Designing a minibinder against a bacterial CBM11 domain-containing protein

The starting design is a 66-residue minibinder that lays two of its strands alongside strands of its target, a bacterial CBM11 domain-containing protein.

Target sequence: MDGGSKRLKVTWDLPLEDSQCGTYEYLAGGKGKPKPVDISSYERVVFLARSGDGQTHTIHFEVTELDPYDAALQGYVGDMSFDASPDWQRYEMDLDKRLHPMFDRKKGKQVGIRVDRKSGASGVVLLDNVTFVTRGHGGL

Starting binder: SETVEIRIPAPGSRSTVEVEAPADADVDIEREGDEIVLRNPRESLAAPVKVENELGAATLRVEVVD

This is the structural model for those sequences.
Amino acid sequence: MDGGSKRLKVTWDLPLEDSQCGTYEYLAGGKGKPKPVDISSYERVVFLARSGDGQTHTIHFEVTELDPYDAALQGYVGDMSFDASPDWQRYEMDLDKRLHPMFDRKKGKQVGIRVDRKSGASGVVLLDNVTFVTRGHGGL
Amino acid sequence: SETVEIRIPAPGSRSTVEVEAPADADVDIEREGDEIVLRNPRESLAAPVKVENELGAATLRVEVVD
Repeated sequence: MDGGSKRLKVTWDLPLEDSQCGTYEYLAGGKGKPKPVDISSYERVVFLARSGDGQTHTIHFEVTELDPYDAALQGYVGDMSFDASPDWQRYEMDLDKRLHPMFDRKKGKQVGIRVDRKSGASGVVLLDNVTFVTRGHGGL
Repeated sequence: SETVEIRIPAPGSRSTVEVEAPADADVDIEREGDEIVLRNPRESLAAPVKVENELGAATLRVEVVD
């Protein structure tokens, strides 16, 4: 399953110490109406990333669950920190290790990144080829 | 999927949101708890999103590139 394959350039500026922000893409469904996606057949998510400003930035890659009661809220989360270096690298998020134990894999909502002040007060990251990978299949 | 969310924390009761979007973009901006959430179709991403309050500003820009 392809959870956002086009190359994105993400630029942030977080002047407050406790600031954070993120960008996410629904796995299915339209604006304001995400649809649950069964991700239980996938073992990992792979993606390419690099920083776009010559610095290394620690960034959070996230997969979220659809809240069964309020589509505007997120349920449980899978989270992996990674260091985006100036060179393109391939990253893998092991879903069995990173999803919260209570995450209902039949209700995947979205995938994306979050940055905070520990990522740098400002920065640039590029993402490409976000792909959910079934067991026994290599990444893209 | 076709939909992208941009989320920026905006605690408190007042925030100014600045968004630049393509002329044909179908963009929603909502407050959800302590966050401002912008939603739009991927092919017409709105960027940048800037949220400003009495404590400062945060900016997130998301662009499709090739």

Binder strand 1 pairs with target G22 through Y26, and strand 6 with target R7 through D13. Binder D26 and D28 form salt bridges with target K31, and binder R42 forms one with target E25.

All structures and outcomes here are computed, and none is measured. Each step alters the incumbent, the best design so far. Residues belong to the binder unless marked as the target's.

Step 1. Would you expect D28->T to help this binder engage the target? Result: No, it is predicted to hinder engagement. D28, on strand 3, forms a salt bridge with target K31, which neutral threonine cannot do. The variant has no reliable pose, so the missing charge is only a likely explanation. The starting design stays.

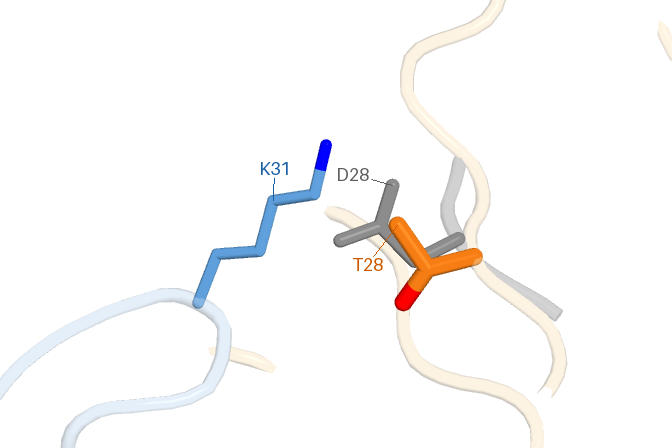
D28->T beside target K31, with the old side chain gray, the new one orange and the target blue. These views use one predicted model apiece and draw its polar contacts as dashes; the discussion ignores those that don't recur across predictions.

Step 2. Does I8->M + R61->K make the association less stable? Result: Yes, predicted stability falls sharply, and both changes are dropped. I8 rests against target C21, while R61 pairs its backbone with target T11. Though both changes look conservative, the variant cannot be placed with confidence, and neither can be blamed alone.

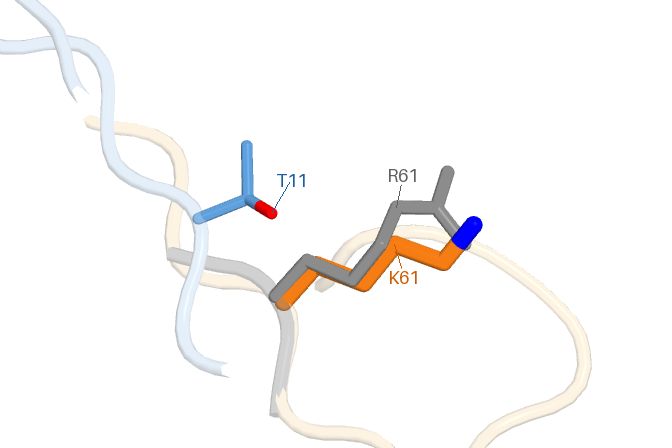
R61->K beside target T11.

Step 3. What would you expect D26->T + R42->V to do to binding strength, if anything? Result: It is expected to weaken it greatly, so the incumbent stands. These loop residues form salt bridges with target K31 and E25, respectively. No dependable pose emerges, plausibly because two charge pairs vanish at once.

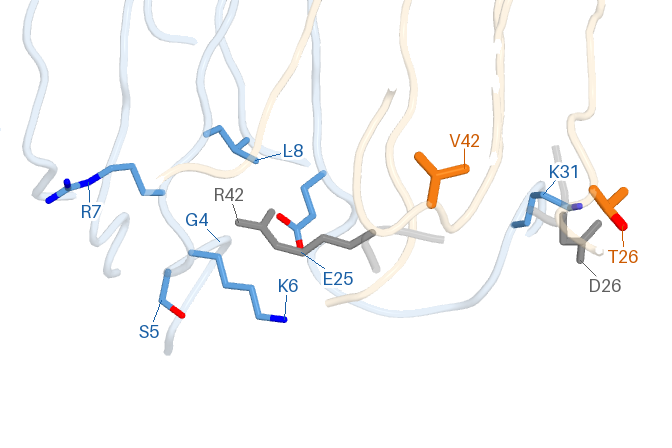
D26->T + R42->V laid onto the earlier pose, near target K6, L8, E25 and K31.

Step 4. How does E5->L + V64->I alter recognition of the target? Result: Predicted recognition worsens, and the pair is discarded. L5 preserves the strand pairing but loses glutamate's hydrogen bond to target Y26, which may explain part of the decline. I64 touches target K6 as valine does, while R42 loses its packing against target L8 and E25.

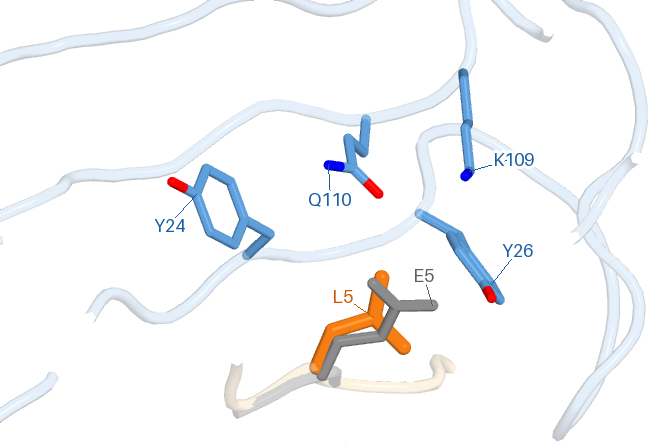
E5->L among target Y24, Y26, K109 and Q110.

Step 5. What is the call on R39->Q + E63->I: keep, cut, or indifferent? Result: Cut; predicted binding is far worse. R39, on strand 4, hydrogen-bonds to target Y26, and E63 pairs its backbone with target K9. The variant's placement is uncertain. Losing arginine's reach, or an acid beside that lysine, could be responsible.

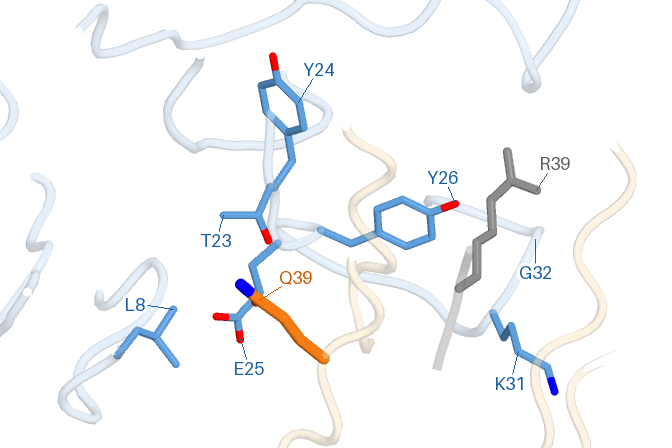
R39->Q laid onto the earlier pose, near target E25, Y26 and K31.

Step 6. What does P9->R do to the strength of the complex? Result: It greatly strengthens the modelled complex, and the variant becomes the incumbent. P9 merely leans on target Q20, whereas R9 also forms a backbone hydrogen bond with it. Proline lacks an amide hydrogen, so the gain may come from extending strand 1's pairing more than from adding charge.

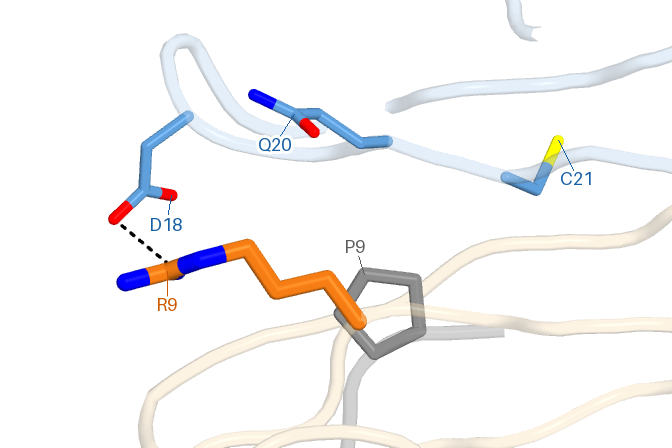
P9->R beside target D18, Q20 and C21.

Step 7. Would you expect S1->Y + R42->I to help engagement? Result: No, predicted engagement suffers, and the incumbent stays. S1 hydrogen-bonds to target E25, Y26 and G29, but Y1 finds no lasting contact. I42 gives up the salt bridge to target E25 and only grazes target L8. Either loss could matter.

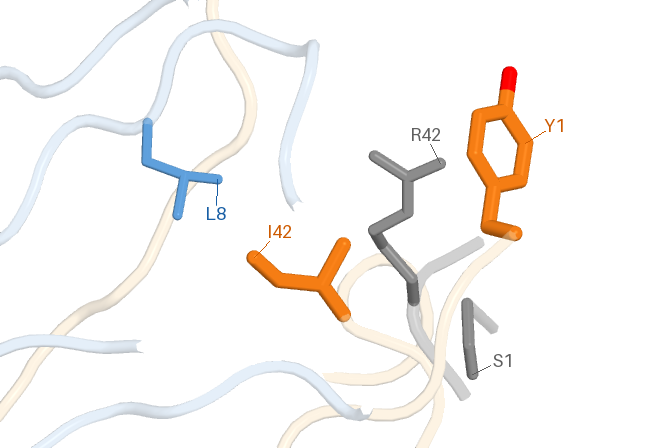
S1->Y + R42->I with target L8, the old binder laid onto the new pose.

Step 8. Does L60->I make the association less stable? Result: No, predicted stability is about the same, and the change is not adopted. On strand 6, I60 retains target V10, C21 and G22 but loses target W12. New contacts elsewhere, including A58 against target C21, may compensate.

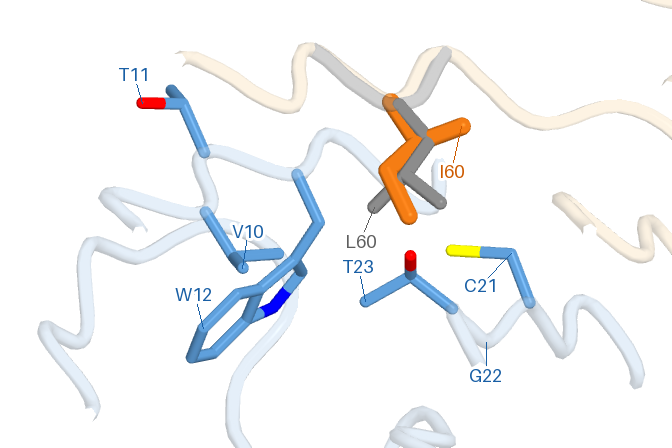
L60->I among target V10, W12, C21 and G22.

Step 9. What would you expect E32->D + L60->F to do to binding strength? Result: It is predicted to weaken it, so neither change stays. On strand 3, D32 trades a faint contact with target A72 for packing against target L73. F60 keeps leucine's partners and adds target T23. E5 loses a backbone hydrogen bond to target T23, but that also happens harmlessly in step 8, so the contacts leave this decline unexplained.

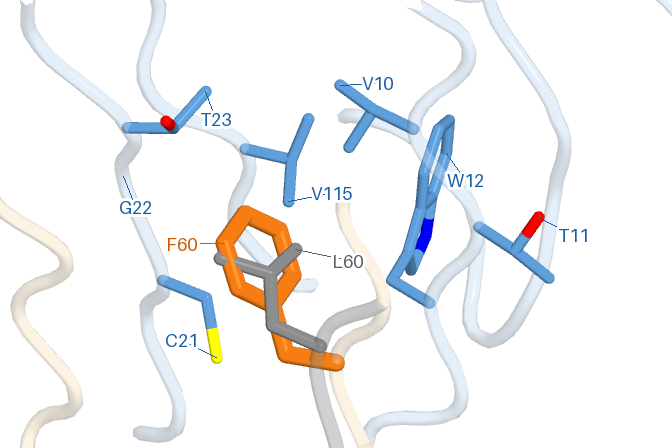
L60->F among target V10, W12, C21, G22 and T23.

Step 10. How does L55->M + A57->V alter recognition? Result: Modelled recognition worsens, and the incumbent holds. M55 meets target L16 more fully than leucine does, while position 57 remains only lightly engaged. Branched valine may suit this loop poorly, though the contacts show no clear cause.

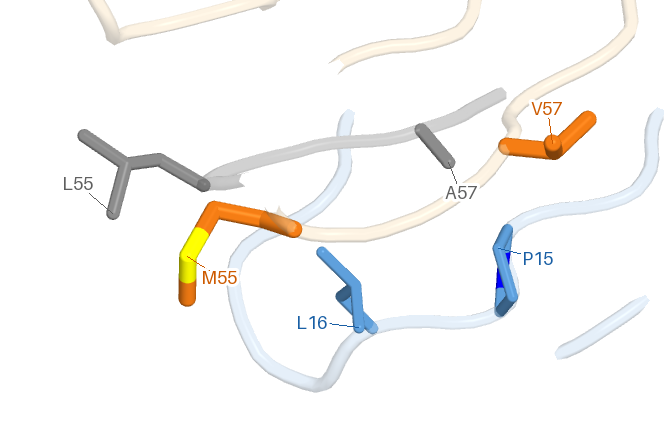
L55->M + A57->V beside target P15 and L16.

Step 11. Is I8->R + R9->N one to keep, cut, or treat with indifference? Result: Cut; predicted binding worsens greatly. I8 lies against target C21 and R9 pairs with target Q20, but the variant has no trustworthy pose. Asparagine can still pair through its backbone, so suspicion falls on the side chains: a charge in place of nonpolar I8, or the shorter reach at position 9.

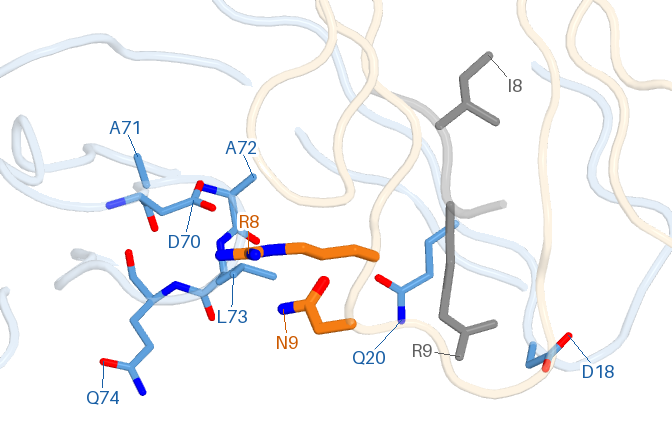
I8->R + R9->N laid onto the earlier pose, near target D18, Q20 and D70 through Q74.

Step 12. What does A57->G + L60->I do to the strength of the complex? Result: It strengthens the predicted complex, and both changes enter the incumbent. Where A57 only brushes target P15 and S19, G57 makes a backbone hydrogen bond to the latter. R9 gains a bond to the backbone of target D18, and I60 again loses target W12. Since L60->I alone is neutral, glycine appears to make the difference, perhaps by letting the loop settle and possibly in concert with I60.

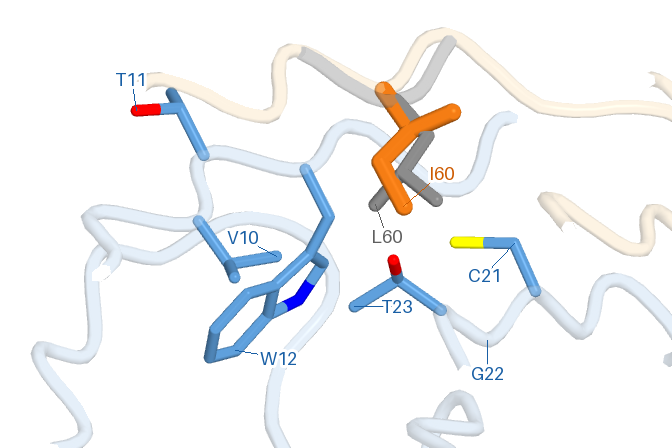
L60->I with target V10, W12, C21 and G22.

Step 13. Would you expect E63->L + D66->F to help engagement? Result: No, it is predicted to hinder it severely, and the pair is dropped. E63 pairs with target K9, and terminal D66 skims target R7. The variant cannot be positioned reliably. Replacing two acids with hydrophobic residues probably suits this basic stretch poorly.

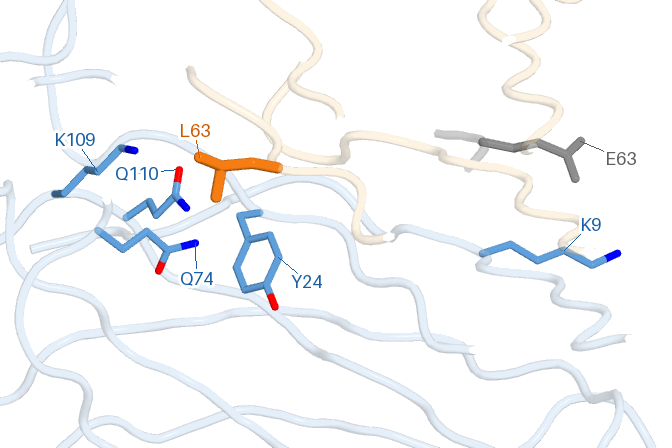
E63->L laid onto the earlier pose, with target K9, Y24, Q74, K109 and Q110.

Step 14. Does I8->L + G57->A make the association less stable? Result: Yes, computed stability falls, so I8 and G57 stay. L8 sits more firmly against target C21, and A57 keeps the bond to target S19, which therefore does not require glycine. The cost may lie farther away, where T3 loses its packing against target K31 and D26 its salt bridge.

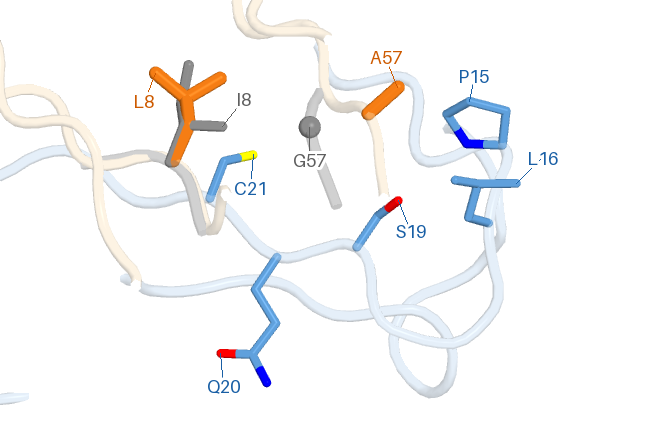
I8->L + G57->A near target P15, L16, S19, Q20 and C21.

Step 15. What would you expect E2->R + V64->L to do to binding strength? Result: It is expected to strengthen it, and this variant becomes the incumbent. Near the binder's N-terminus, R2 turns a like-charge encounter with target E25 into a salt bridge. On strand 6, L64 keeps target K6 and also reaches target L8. Both look useful, but their contributions cannot be separated.

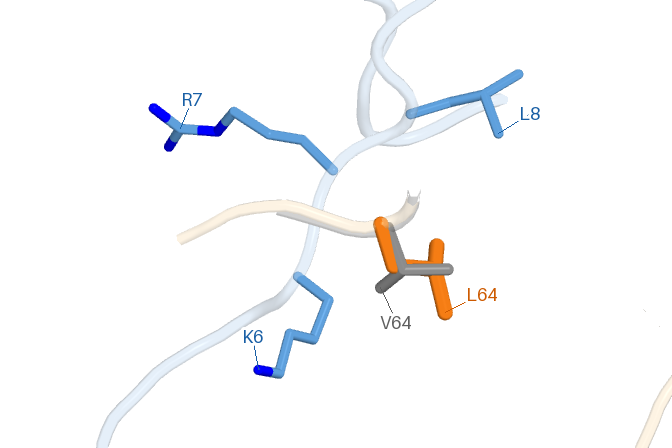
V64->L beside target K6, R7 and L8.

Step 16. How does V4->W + G56->M alter recognition? Result: Predicted recognition worsens, and neither is kept. V4 sits against target E25, whereas bulky W4 makes only glancing contacts. M56 exchanges a backbone hydrogen bond to target S19 for packing along that loop. The D26 and R42 salt bridges also disappear, which may outweigh a new one between R9 and target D18.

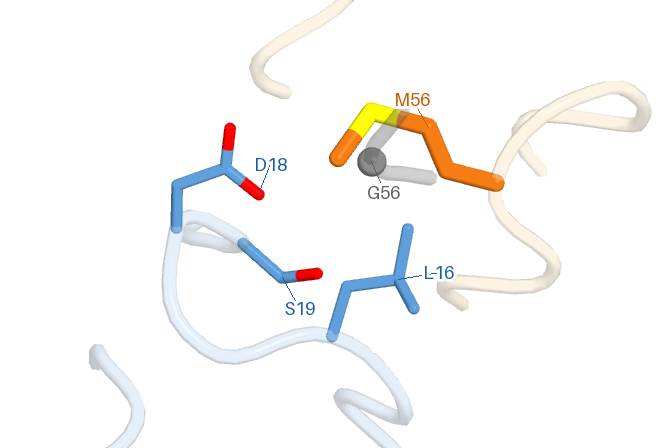
G56->M near target L16, D18 and S19, the old binder laid onto the new pose.

Step 17. What is the call on N53->S + E63->N: keep, cut, or indifferent? Result: Cut; predicted binding worsens. S53 loses a faint contact with target L16, and N63 keeps its backbone pairing with target K9 but not its packing. G56 and G57 both release target S19, suggesting that N53 may help shape their loop.

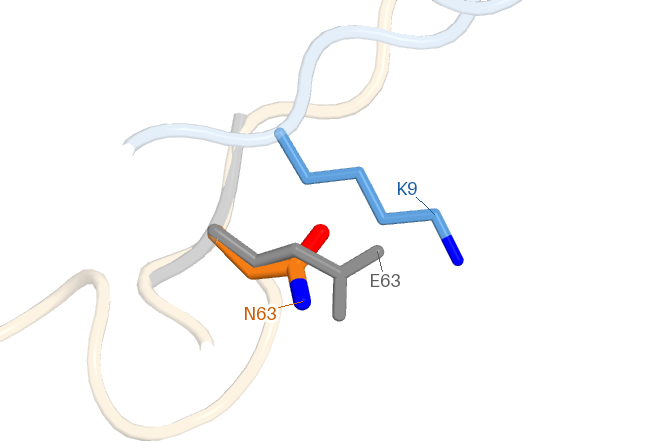
E63->N beside target K9.

The best design is the incumbent from step 15, carrying E2->R + P9->R + A57->G + L60->I + V64->L. It is predicted to bind far better than the start, with a confidently modelled interface.

Final binder: SRTVEIRIRAPGSRSTVEVEAPADADVDIEREGDEIVLRNPRESLAAPVKVENELGGATIRVELVD

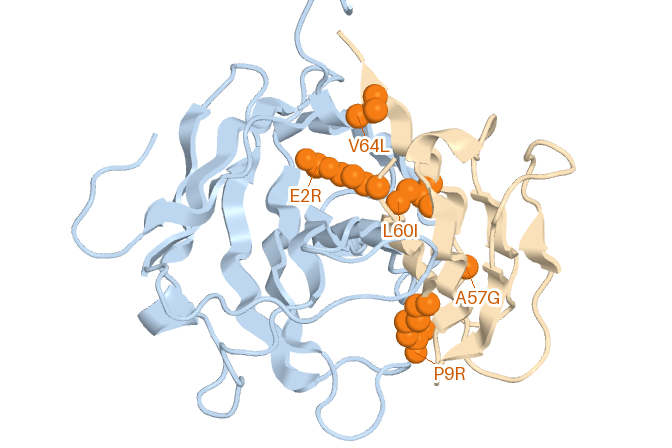
The final complex, with the target pale blue, the binder pale orange and side chains that differ from the start as orange spheres.

The predictions favor a binder that pairs along two target strands: positions 3, 5, 7 and 9 with target Y26, Y24, G22 and Q20, and positions 59, 61, 63 and 65 with target D13, T11, K9 and R7. The clearest preference is for arginine over proline at 9, probably because it frees the backbone to pair. Leucine or isoleucine suits position 60, against target V10 and C21, and glycines at 56 and 57 suit the loop beside target S19.

Around these strands, the favored designs have acids at 26 and 28 near target K31, arginines at 2 and 42 for target E25, and acids at 63 and 66 along the target's basic stretch. They also offer E5 and R39 to target Y26 and leucine at 64 to target L8. Most of these preferences rest on paired changes and remain tentative. The predictions argue against stripping those charges, replacing I8, or adding bulk at 4 or in the glycine loop, even where a larger side chain gains contacts.